The binder covers an exposed β-strand edge on the target and the face of a neighboring helix, a surface that offers backbone hydrogen bonds and a nonpolar patch bordered by charged side chains. The target is S-adenosylmethionine decarboxylase proenzyme from Acidaminococcaceae, and the binder is an 80-residue minibinder. All structures and binding effects described here are computed, and none has been measured.

Target sequence: MLKTGLLVAADLYGCAEDALAQSALKSVLEEFAKAAHMYMQSIRTEQEDESNYGIYSICKAGHIILHVNYEKGFVSIDGFSCSEEADPEKLVRELCRFLSPDKMKLTYVDRGDFGKKADMKPRHRNKSRKITQMRNMTKRFGKLLIKPKSL

Starting binder sequence: GEARAKVKGNSVTIKYKVGGKDKEIEVVSEEPPETIFMFAAEMFMFMEPVEDEIKEAKLERDEDDDDDLAIIIILEVRRV

The two are predicted to dock like this:
Amino acid sequence: MLKTGLLVAADLYGCAEDALAQSALKSVLEEFAKAAHMYMQSIRTEQEDESNYGIYSICKAGHIILHVNYEKGFVSIDGFSCSEEADPEKLVRELCRFLSPDKMKLTYVDRGDFGKKADMKPRHRNKSRKITQMRNMTKRFGKLLIKPKSL
Amino acid sequence: GEARAKVKGNSVTIKYKVGGKDKEIEVVSEEPPETIFMFAAEMFMFMEPVEDEIKEAKLERDEDDDDDLAIIIILEVRRV
């Protein structure tokens, strides 16, 4: 089975109120990301509106994204990595335990597991069109020698 | 207490109570149902630290779902 990455998505309902504070959640995210070898490179927090904020982290070969709604006690988590060293499942599990929800839904998505090994290459666009374009440009360039125009 | 797992399609849901409060864990994956069940059971034990491992697991057919061979698995666990 071909696999190039793992996405673990979590939807958490009825999270503990004190765990929703930005500073607390950001702090444990940094700790858990390190323990899960996510190799966090940057982190950004954005207040989306009066009841919502997001945490966005770029990792080596991956990312971690959380969206928190204070009023609903709801958190969504995306943990993704293409790295064999990273453990997005461990990251998401620790976050789930910290947030202590009443209900949770975890979705596991393997990336790159559809198709065959031969499907894992860039597709060349029509080579014969490139040859035709070259011939057409030679004709047009010959005409433009009398009246040059930049492209 | 007791935790009940329902296996249906590409989803396993574990429902249980802590201090009278309803709790629920659902895991969704394209893996075979028994693998999804293992993911869900592992998450349940991670969230709810218990002294003993699962003492008994029962497989029951879902009598309410004619279209699916949904399997209801009843987990009996002990808390410390």

In the starting design, Glu24, Glu26 and Val28 of the binder's third strand pair through their backbones with the target strand running from Asp102 to Tyr108. Met43, Phe46 and Met47, on the binder's first helix, rest against the target helix that carries Arg93 and Arg97. This design is the first running best. Each new design is built on the running best and compared with it, and its mutations are carried forward only if it comes out ahead.

The first design has arginine in place of Glu2, in the first strand, and serine in place of Phe46, in the helix. It comes out behind in the prediction. Position 2 makes no lasting contact with either side chain. Phe46 lies across the target's Arg93, Glu94 and Arg97, with a hydrogen bond from its backbone to Arg97, whereas serine reaches only Arg93. Long charged side chains have nonpolar stems on which a ring can rest, so the lost packing is the likelier cause, although the two mutations are not tested separately.

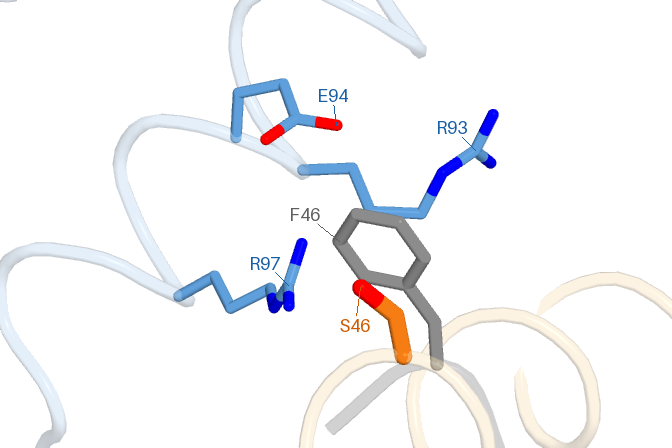
Serine (orange) in place of the binder's Phe46 (gray), with target residues Arg93, Glu94 and Arg97 in blue. Here and below, any dashes link polar atoms that lie close in one sampled model; some don't hold up in repeat predictions, and the text doesn't count them.

With tryptophan in place of Met47, the next residue along the helix, the design is expected to be a much weaker binder. Methionine fits against the target's Cys96, Arg97 and Met104. Tryptophan keeps these neighbors and also reaches Ser100 and Pro101, so lost contact cannot be the explanation. A plausible inference is that the space between the target's helix and strand accommodates a slim, flexible chain more easily than a rigid double ring. Touching more residues need not mean fitting better.

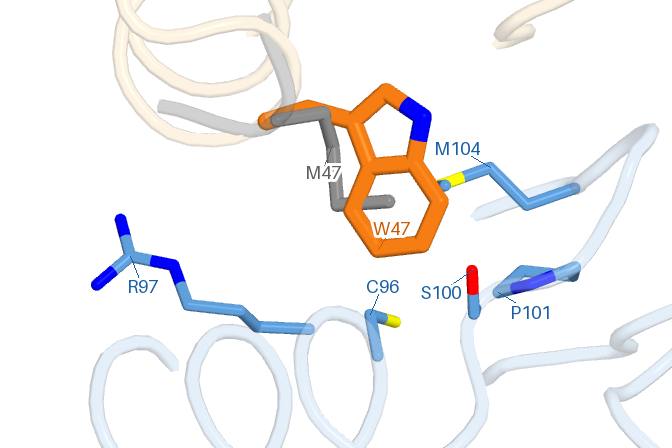
Tryptophan in place of Met47, with the target's Cys96, Arg97, Ser100, Pro101 and Met104.

Alanine in place of Ile25 and tryptophan in place of Glu26, both in the third strand, put the next design far behind in the prediction. Ile25 ordinarily leans on target Met104, while Glu26 pairs with the backbone of Met104 and Leu106 and lies alongside Lys105. The mutated binder cannot be placed reliably on the target, so its contacts are unknown. Removing nonpolar bulk from one face of the strand while adding a large ring to the other may upset the pairing, but neither mutation can be singled out.

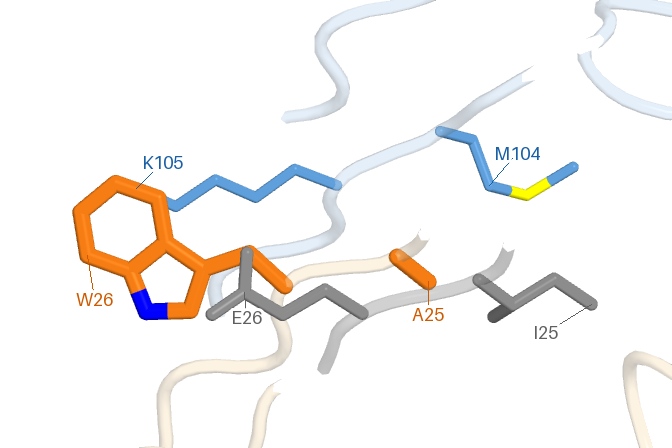
Alanine in place of Ile25 and tryptophan in place of Glu26, superimposed on the earlier design's pose beside target Met104 and Lys105.

Farther along that strand, isoleucine in place of Val28 leaves the prediction about level. Both residues form backbone hydrogen bonds with the target's Leu106 and Tyr108 and touch Thr107, and isoleucine also extends to Lys105. Both are β-branched, a shape well suited to strands, which probably explains why either serves. Valine stays.

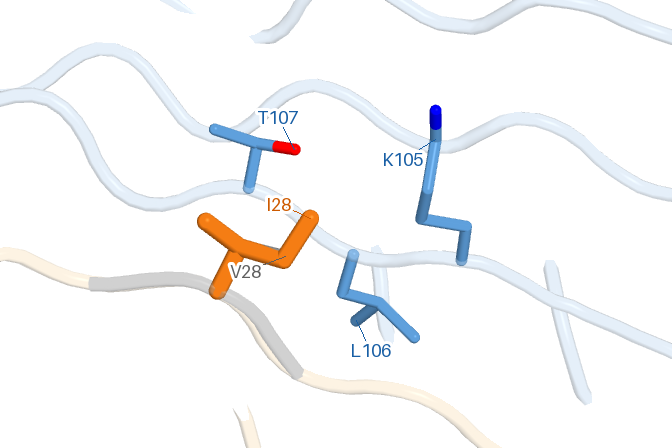
Isoleucine in place of Val28, next to target residues Lys105, Leu106 and Thr107.

A design with glutamine in place of Ser29, in the loop after the strand, is expected to be a weaker binder. Serine only grazes target Tyr108, whereas glutamine settles against it. The binder's Val28 and Met43 also pick up contacts with target Lys105 and Leu106, respectively. These additions do not account for the decline.

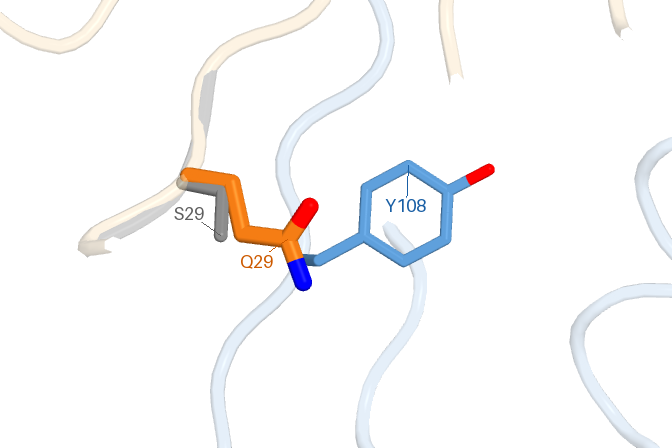
Glutamine in place of Ser29, beside the target's Tyr108.

Glycine in place of Lys21, in the third strand, is combined with asparagine in place of Glu31, in the loop, and the pair comes out behind in the prediction. Lys21 gives up its salt bridge with target Asp102. Asparagine removes a negative charge that sat close to target Asp110 and makes no stable contact of its own. Easing that repulsion might seem helpful, but glycine also tends to loosen a strand. The cost could lie in the backbone as easily as in a contact, and it cannot be assigned to either position.

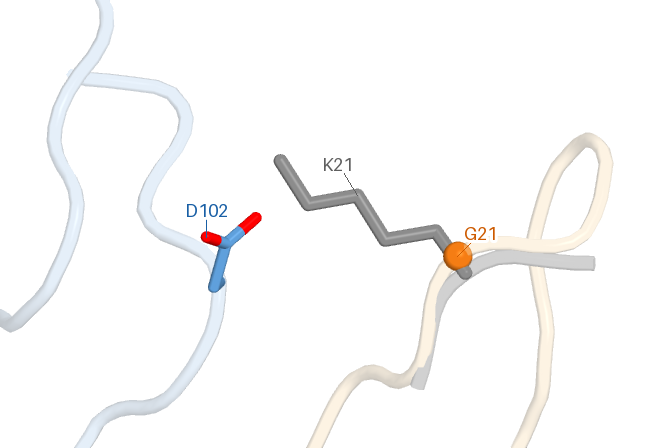
Glycine in place of Lys21, shown with target Asp102.

Leucine in place of Phe44, in the helix, makes little difference to predicted binding. Neither side chain stays in touch with the target. The binder's Val27 and Met43 gain contact with target Leu106, with no evident benefit. Position 44 apparently tolerates one large nonpolar residue as well as the other, and the running best is unchanged.

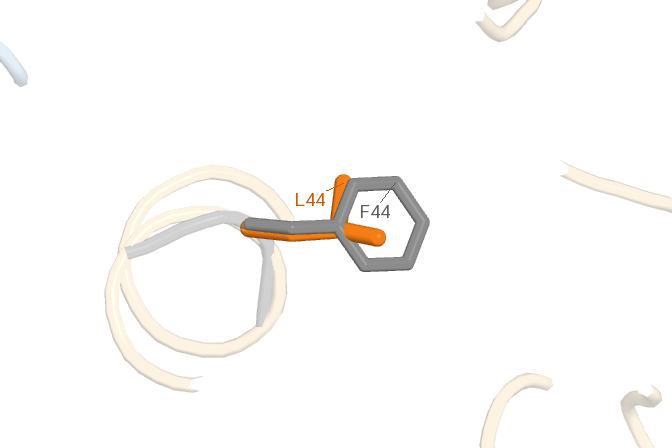
Leucine in place of Phe44, with no target residue near enough to be drawn.

With tyrosine in place of Phe46, the design comes out about even in the prediction. The ring still spans the target's Arg93, Glu94 and Arg97. A hydrogen bond to Glu94 appears, while the backbone hydrogen bond to Arg97 is no longer seen. Set beside the serine design, this suggests that the broad aromatic face is the useful feature and that an added hydroxyl offers little net gain. Phenylalanine is retained.

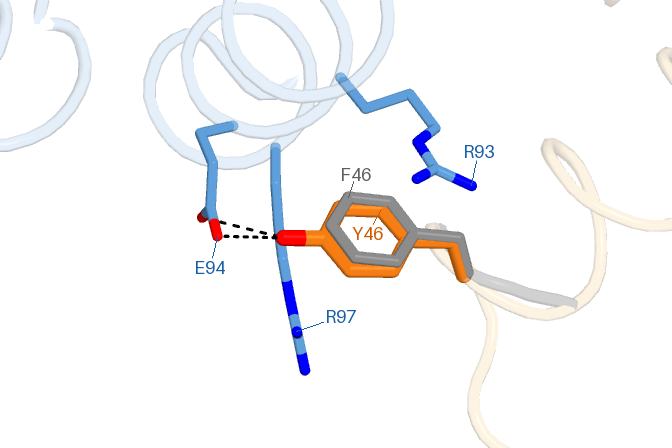
Tyrosine in place of Phe46, with Arg93, Glu94 and Arg97 of the target.

Histidine in place of Lys21 is expected to bind about as well as the running best. The lysine's packing and salt bridge with target Asp102 both disappear, and histidine supplies no lasting substitute. That bridge therefore seems dispensable, perhaps because the binder's Lys23 pairs with the same aspartate. By inference, the earlier decline with glycine here owes more to glycine itself or to the accompanying mutation at position 31.

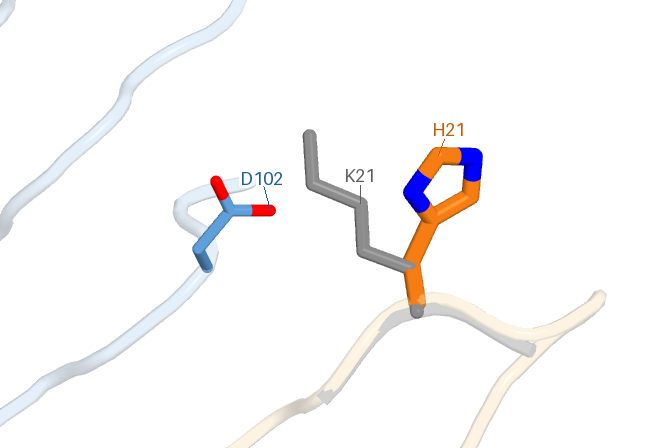
Histidine in place of Lys21, shown with the target's Asp102.

The next design carries histidine in place of Glu31 and aspartate in place of Phe46, and it falls behind in the prediction. His31 makes a hydrogen bond to target Asp110 where like charges had been close, and Asp46 forms salt bridges with target Arg93 and Arg97. However, position 46 now packs only against Arg97, the binder shifts, and its Met47 loses touch with target Cys96. Exposed salt bridges compete with water and may be poor compensation for an aromatic ring, although the histidine could share responsibility.

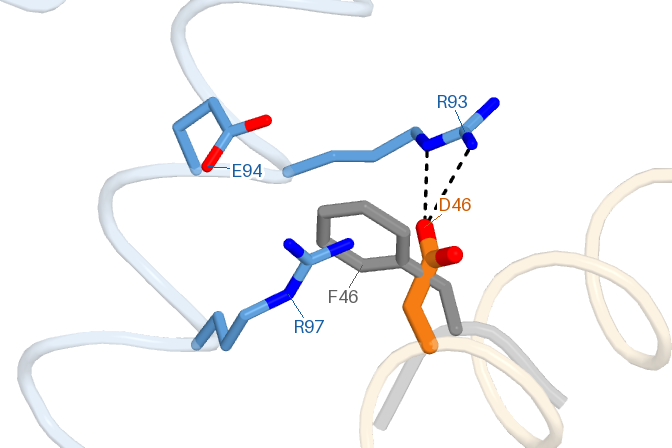
Aspartate in place of Phe46, with target residues Arg93, Glu94 and Arg97.

Glutamate in place of Lys23, together with valine in place of Phe46, is expected to give a much weaker binder. The charge reversal removes a salt bridge with target Asp102, and valine retains only Arg97 among the ring's former partners. The binder also moves: its Lys21 and Glu24 let go of Asp102, its Glu26 takes over the backbone pairing there, and its Val27 meets target Met104. This looks like a strand slipping by two residues, and either mutation or both may be responsible.

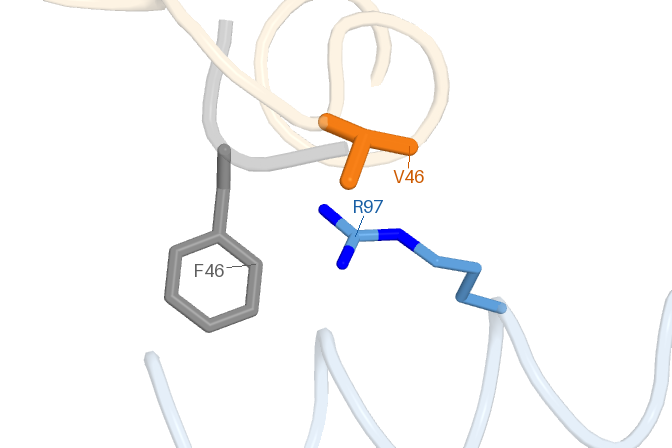
Valine in place of Phe46 beside target Arg97, with the old binder superimposed on the new pose.

Threonine in place of Glu26 comes out neither ahead nor behind in the prediction. The backbone hydrogen bonds to target Met104 and Leu106 persist, as does the packing against Lys105, which the binder's Val28 now also touches. A negative charge next to that lysine appears unnecessary when a neutral residue suited to strands holds the same position. The starting design remains the running best.

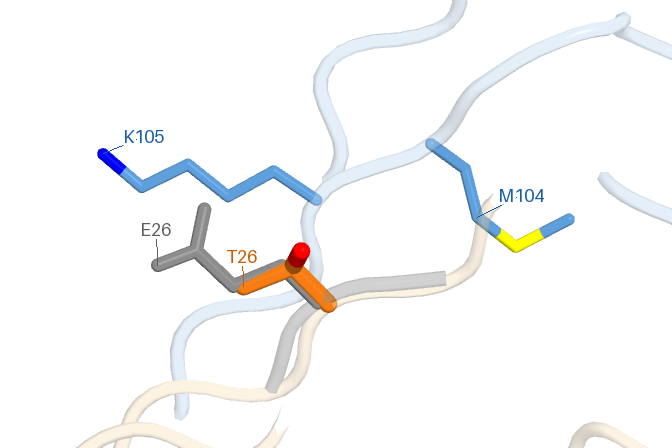
Threonine in place of Glu26, alongside the target's Met104 and Lys105.

Lysine in place of Phe39, in the helix, is paired with valine in place of Ala57, in the fourth strand. This design comes out ahead in the prediction. Phe39 had no persistent contact, whereas lysine lies against target Tyr108, whose ring suits its long hydrocarbon stem. Position 57 has no steady partner in either model, though valine generally favors a strand more than alanine does. The binder shifts, bringing its Val28 onto target Lys105 and its Met43 onto Leu106, and its Glu31 no longer sits close to target Asp110. The gain may reflect this adjusted fit, and the credit belongs to the pair. Both mutations enter the new running best.

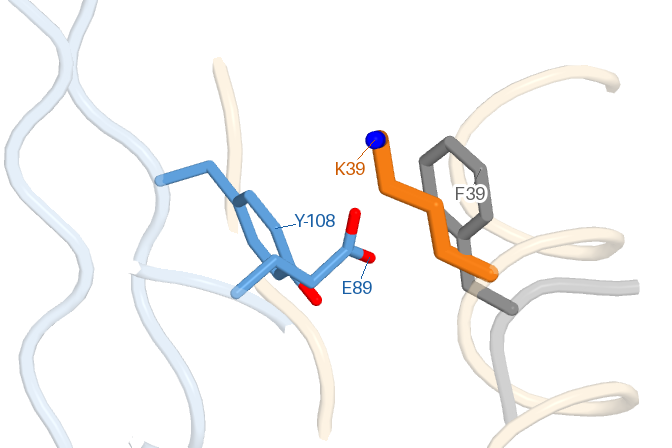
Lysine in place of Phe39 with target Glu89 and Tyr108, the old binder being overlaid on the new pose.

On that background, valine in place of Asp52, in the fourth strand, is expected to make a stronger binder. Aspartate held no stable contact, but valine meets Ile146 near the target's C-terminus. Elsewhere the binder's Val7 gains contact with target Phe141, and its Pro33 with Met137 and Phe141. A carboxylate is costly to bury against such nonpolar residues, so valine plausibly lets this part of the target lie more closely on the binder. The running best now carries Lys39, Val52 and Val57.

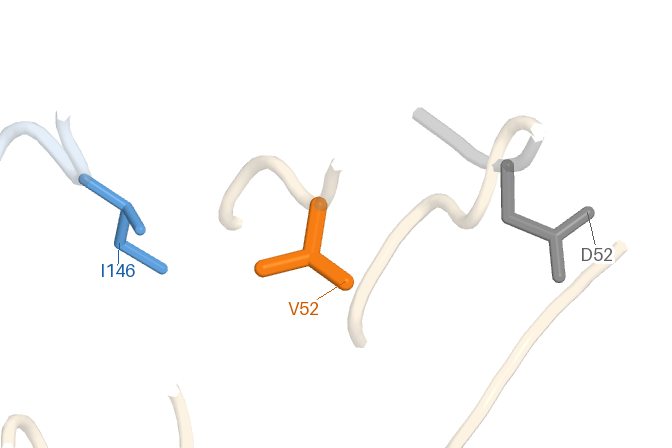
Valine in place of Asp52 beside target Ile146, with the old binder overlaid on the new pose.

Aspartate in place of Pro32, in the loop, and glutamate in place of Met38, in the helix, together leave predicted binding about the same. Position 32 has no regular partner before or after. Met38 rested on target Ile146, whereas glutamate only brushes Leu144. The binder's Met45 also leaves Ile146 as its Ile54 comes into contact with it, an exchange that may offset the losses. Neither mutation is kept.

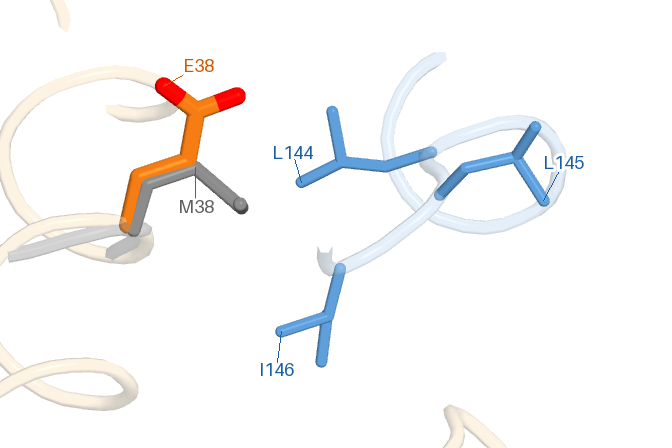
Glutamate in place of Met38, with the target's Leu144, Leu145 and Ile146.

With aspartate in place of Glu51, in the fourth strand, the design is level with the running best in the prediction. Glutamate makes only glancing contact with target Pro148. Aspartate sits against that proline and forms hydrogen bonds to target Ser150 and the backbone of Lys149. These bonds may be worth little because they lie at the end of the target chain, which is likely to be mobile and exposed to water. Glutamate stays.

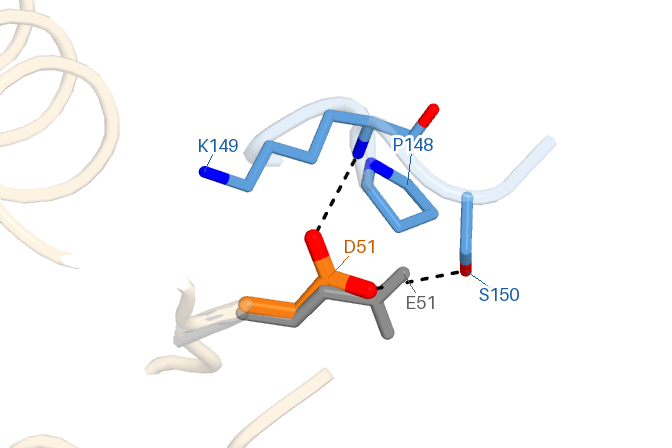
Aspartate in place of Glu51, with target residues Pro148, Lys149 and Ser150.

Serine in place of Glu24, in the third strand, and isoleucine in place of Glu30, in the loop, yield what is expected to be a weaker binder. Serine preserves the backbone pairing with target Asp102 and Met104 but loses the packing against Lys103. Isoleucine just skims target Ala118, where glutamate had no steady contact. The binder's Lys39 gains a salt bridge with target Glu89, while its Lys23 loses the one with Asp102 and its Glu34 no longer packs against Arg140. Reduced side-chain support at this end of the paired strand is a reasonable explanation, though the loop mutation may contribute.

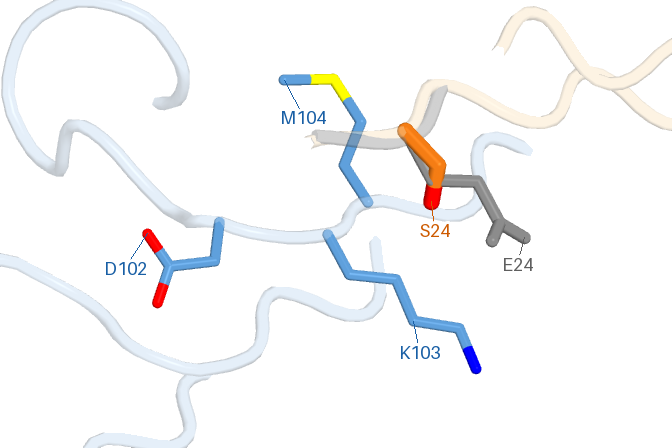
Serine in place of Glu24, opposite the target's Asp102, Lys103 and Met104.

Aspartate in place of Glu26 comes out behind in the prediction. It keeps the charge, the backbone bonds to target Met104 and Leu106, and the contact with Lys105, and the binder's Asp67 even gains a salt bridge with target Lys127. The contacts thus leave the result unexplained. Aspartate is generally a poor strand former, which offers a possible reason why it costs something where threonine did not.

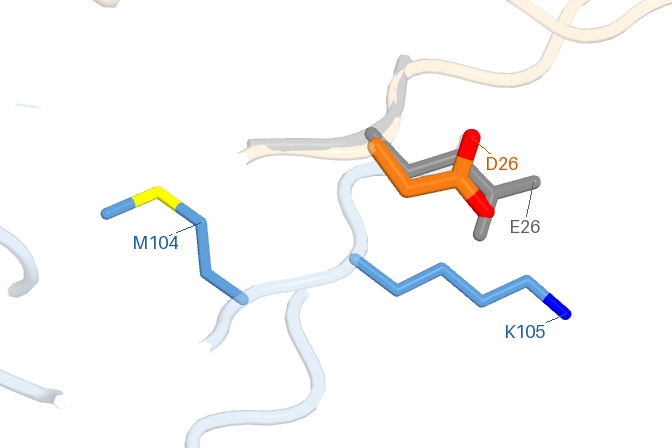
Aspartate in place of Glu26, with target Met104 and Lys105.

The best design overall has lysine in place of Phe39, valine in place of Asp52 and valine in place of Ala57. It comes out far ahead of the starting design in the prediction, and its interface is modelled with confidence.

Final binder sequence: GEARAKVKGNSVTIKYKVGGKDKEIEVVSEEPPETIFMKAAEMFMFMEPVEVEIKEVKLERDEDDDDDLAIIIILEVRRV

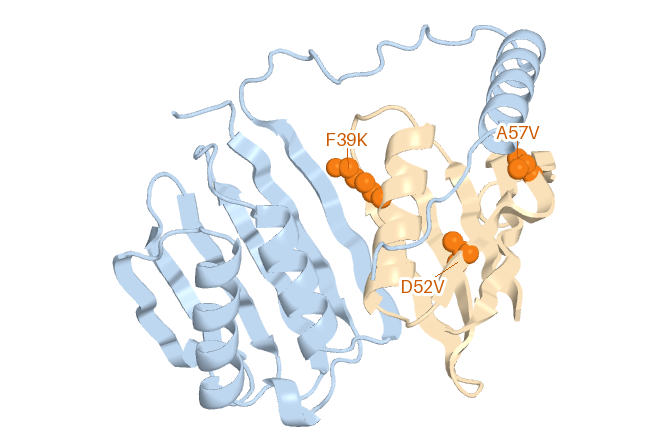
The whole final complex, with the target in pale blue, the binder in pale orange and the side chains that differ from the start as orange spheres.

Against this target, the predictions favor a binder that pairs with the exposed strand through the backbone of positions 24, 26 and 28. Glutamate or threonine serves at 26, and valine or isoleucine at 28, while nonpolar Ile25 and Val27 cover the target's Met104, Leu106 and Tyr108. Lys23 and Glu24 are best retained, although both were changed only alongside other mutations. On the binder's helix, the favored arrangement has an aromatic ring at 46 across target Arg93 and Arg97, flanked by flexible methionines at 43 and 47.

The predictions also favor a nonpolar surface for the target's C-terminal region. In the best design, the binder's Val52 joins Phe37, Met38 and Met45 around target Ile146. Its Val57, favored together with Lys39, now touches target Thr138 and Phe141, and its Val7, Pro33, Ile71 and Ile73 gather around the same phenylalanine. The choices to avoid are tryptophan at 47, aspartate at 26, glutamine at 29 and, on the evidence of paired mutations, small nonaromatic residues at 46 or a negative charge at 23. Extra hydrogen bonds and salt bridges bring no dependable gain in predicted binding, which appears to rest more on a strand held in register and on nonpolar side chains that fit.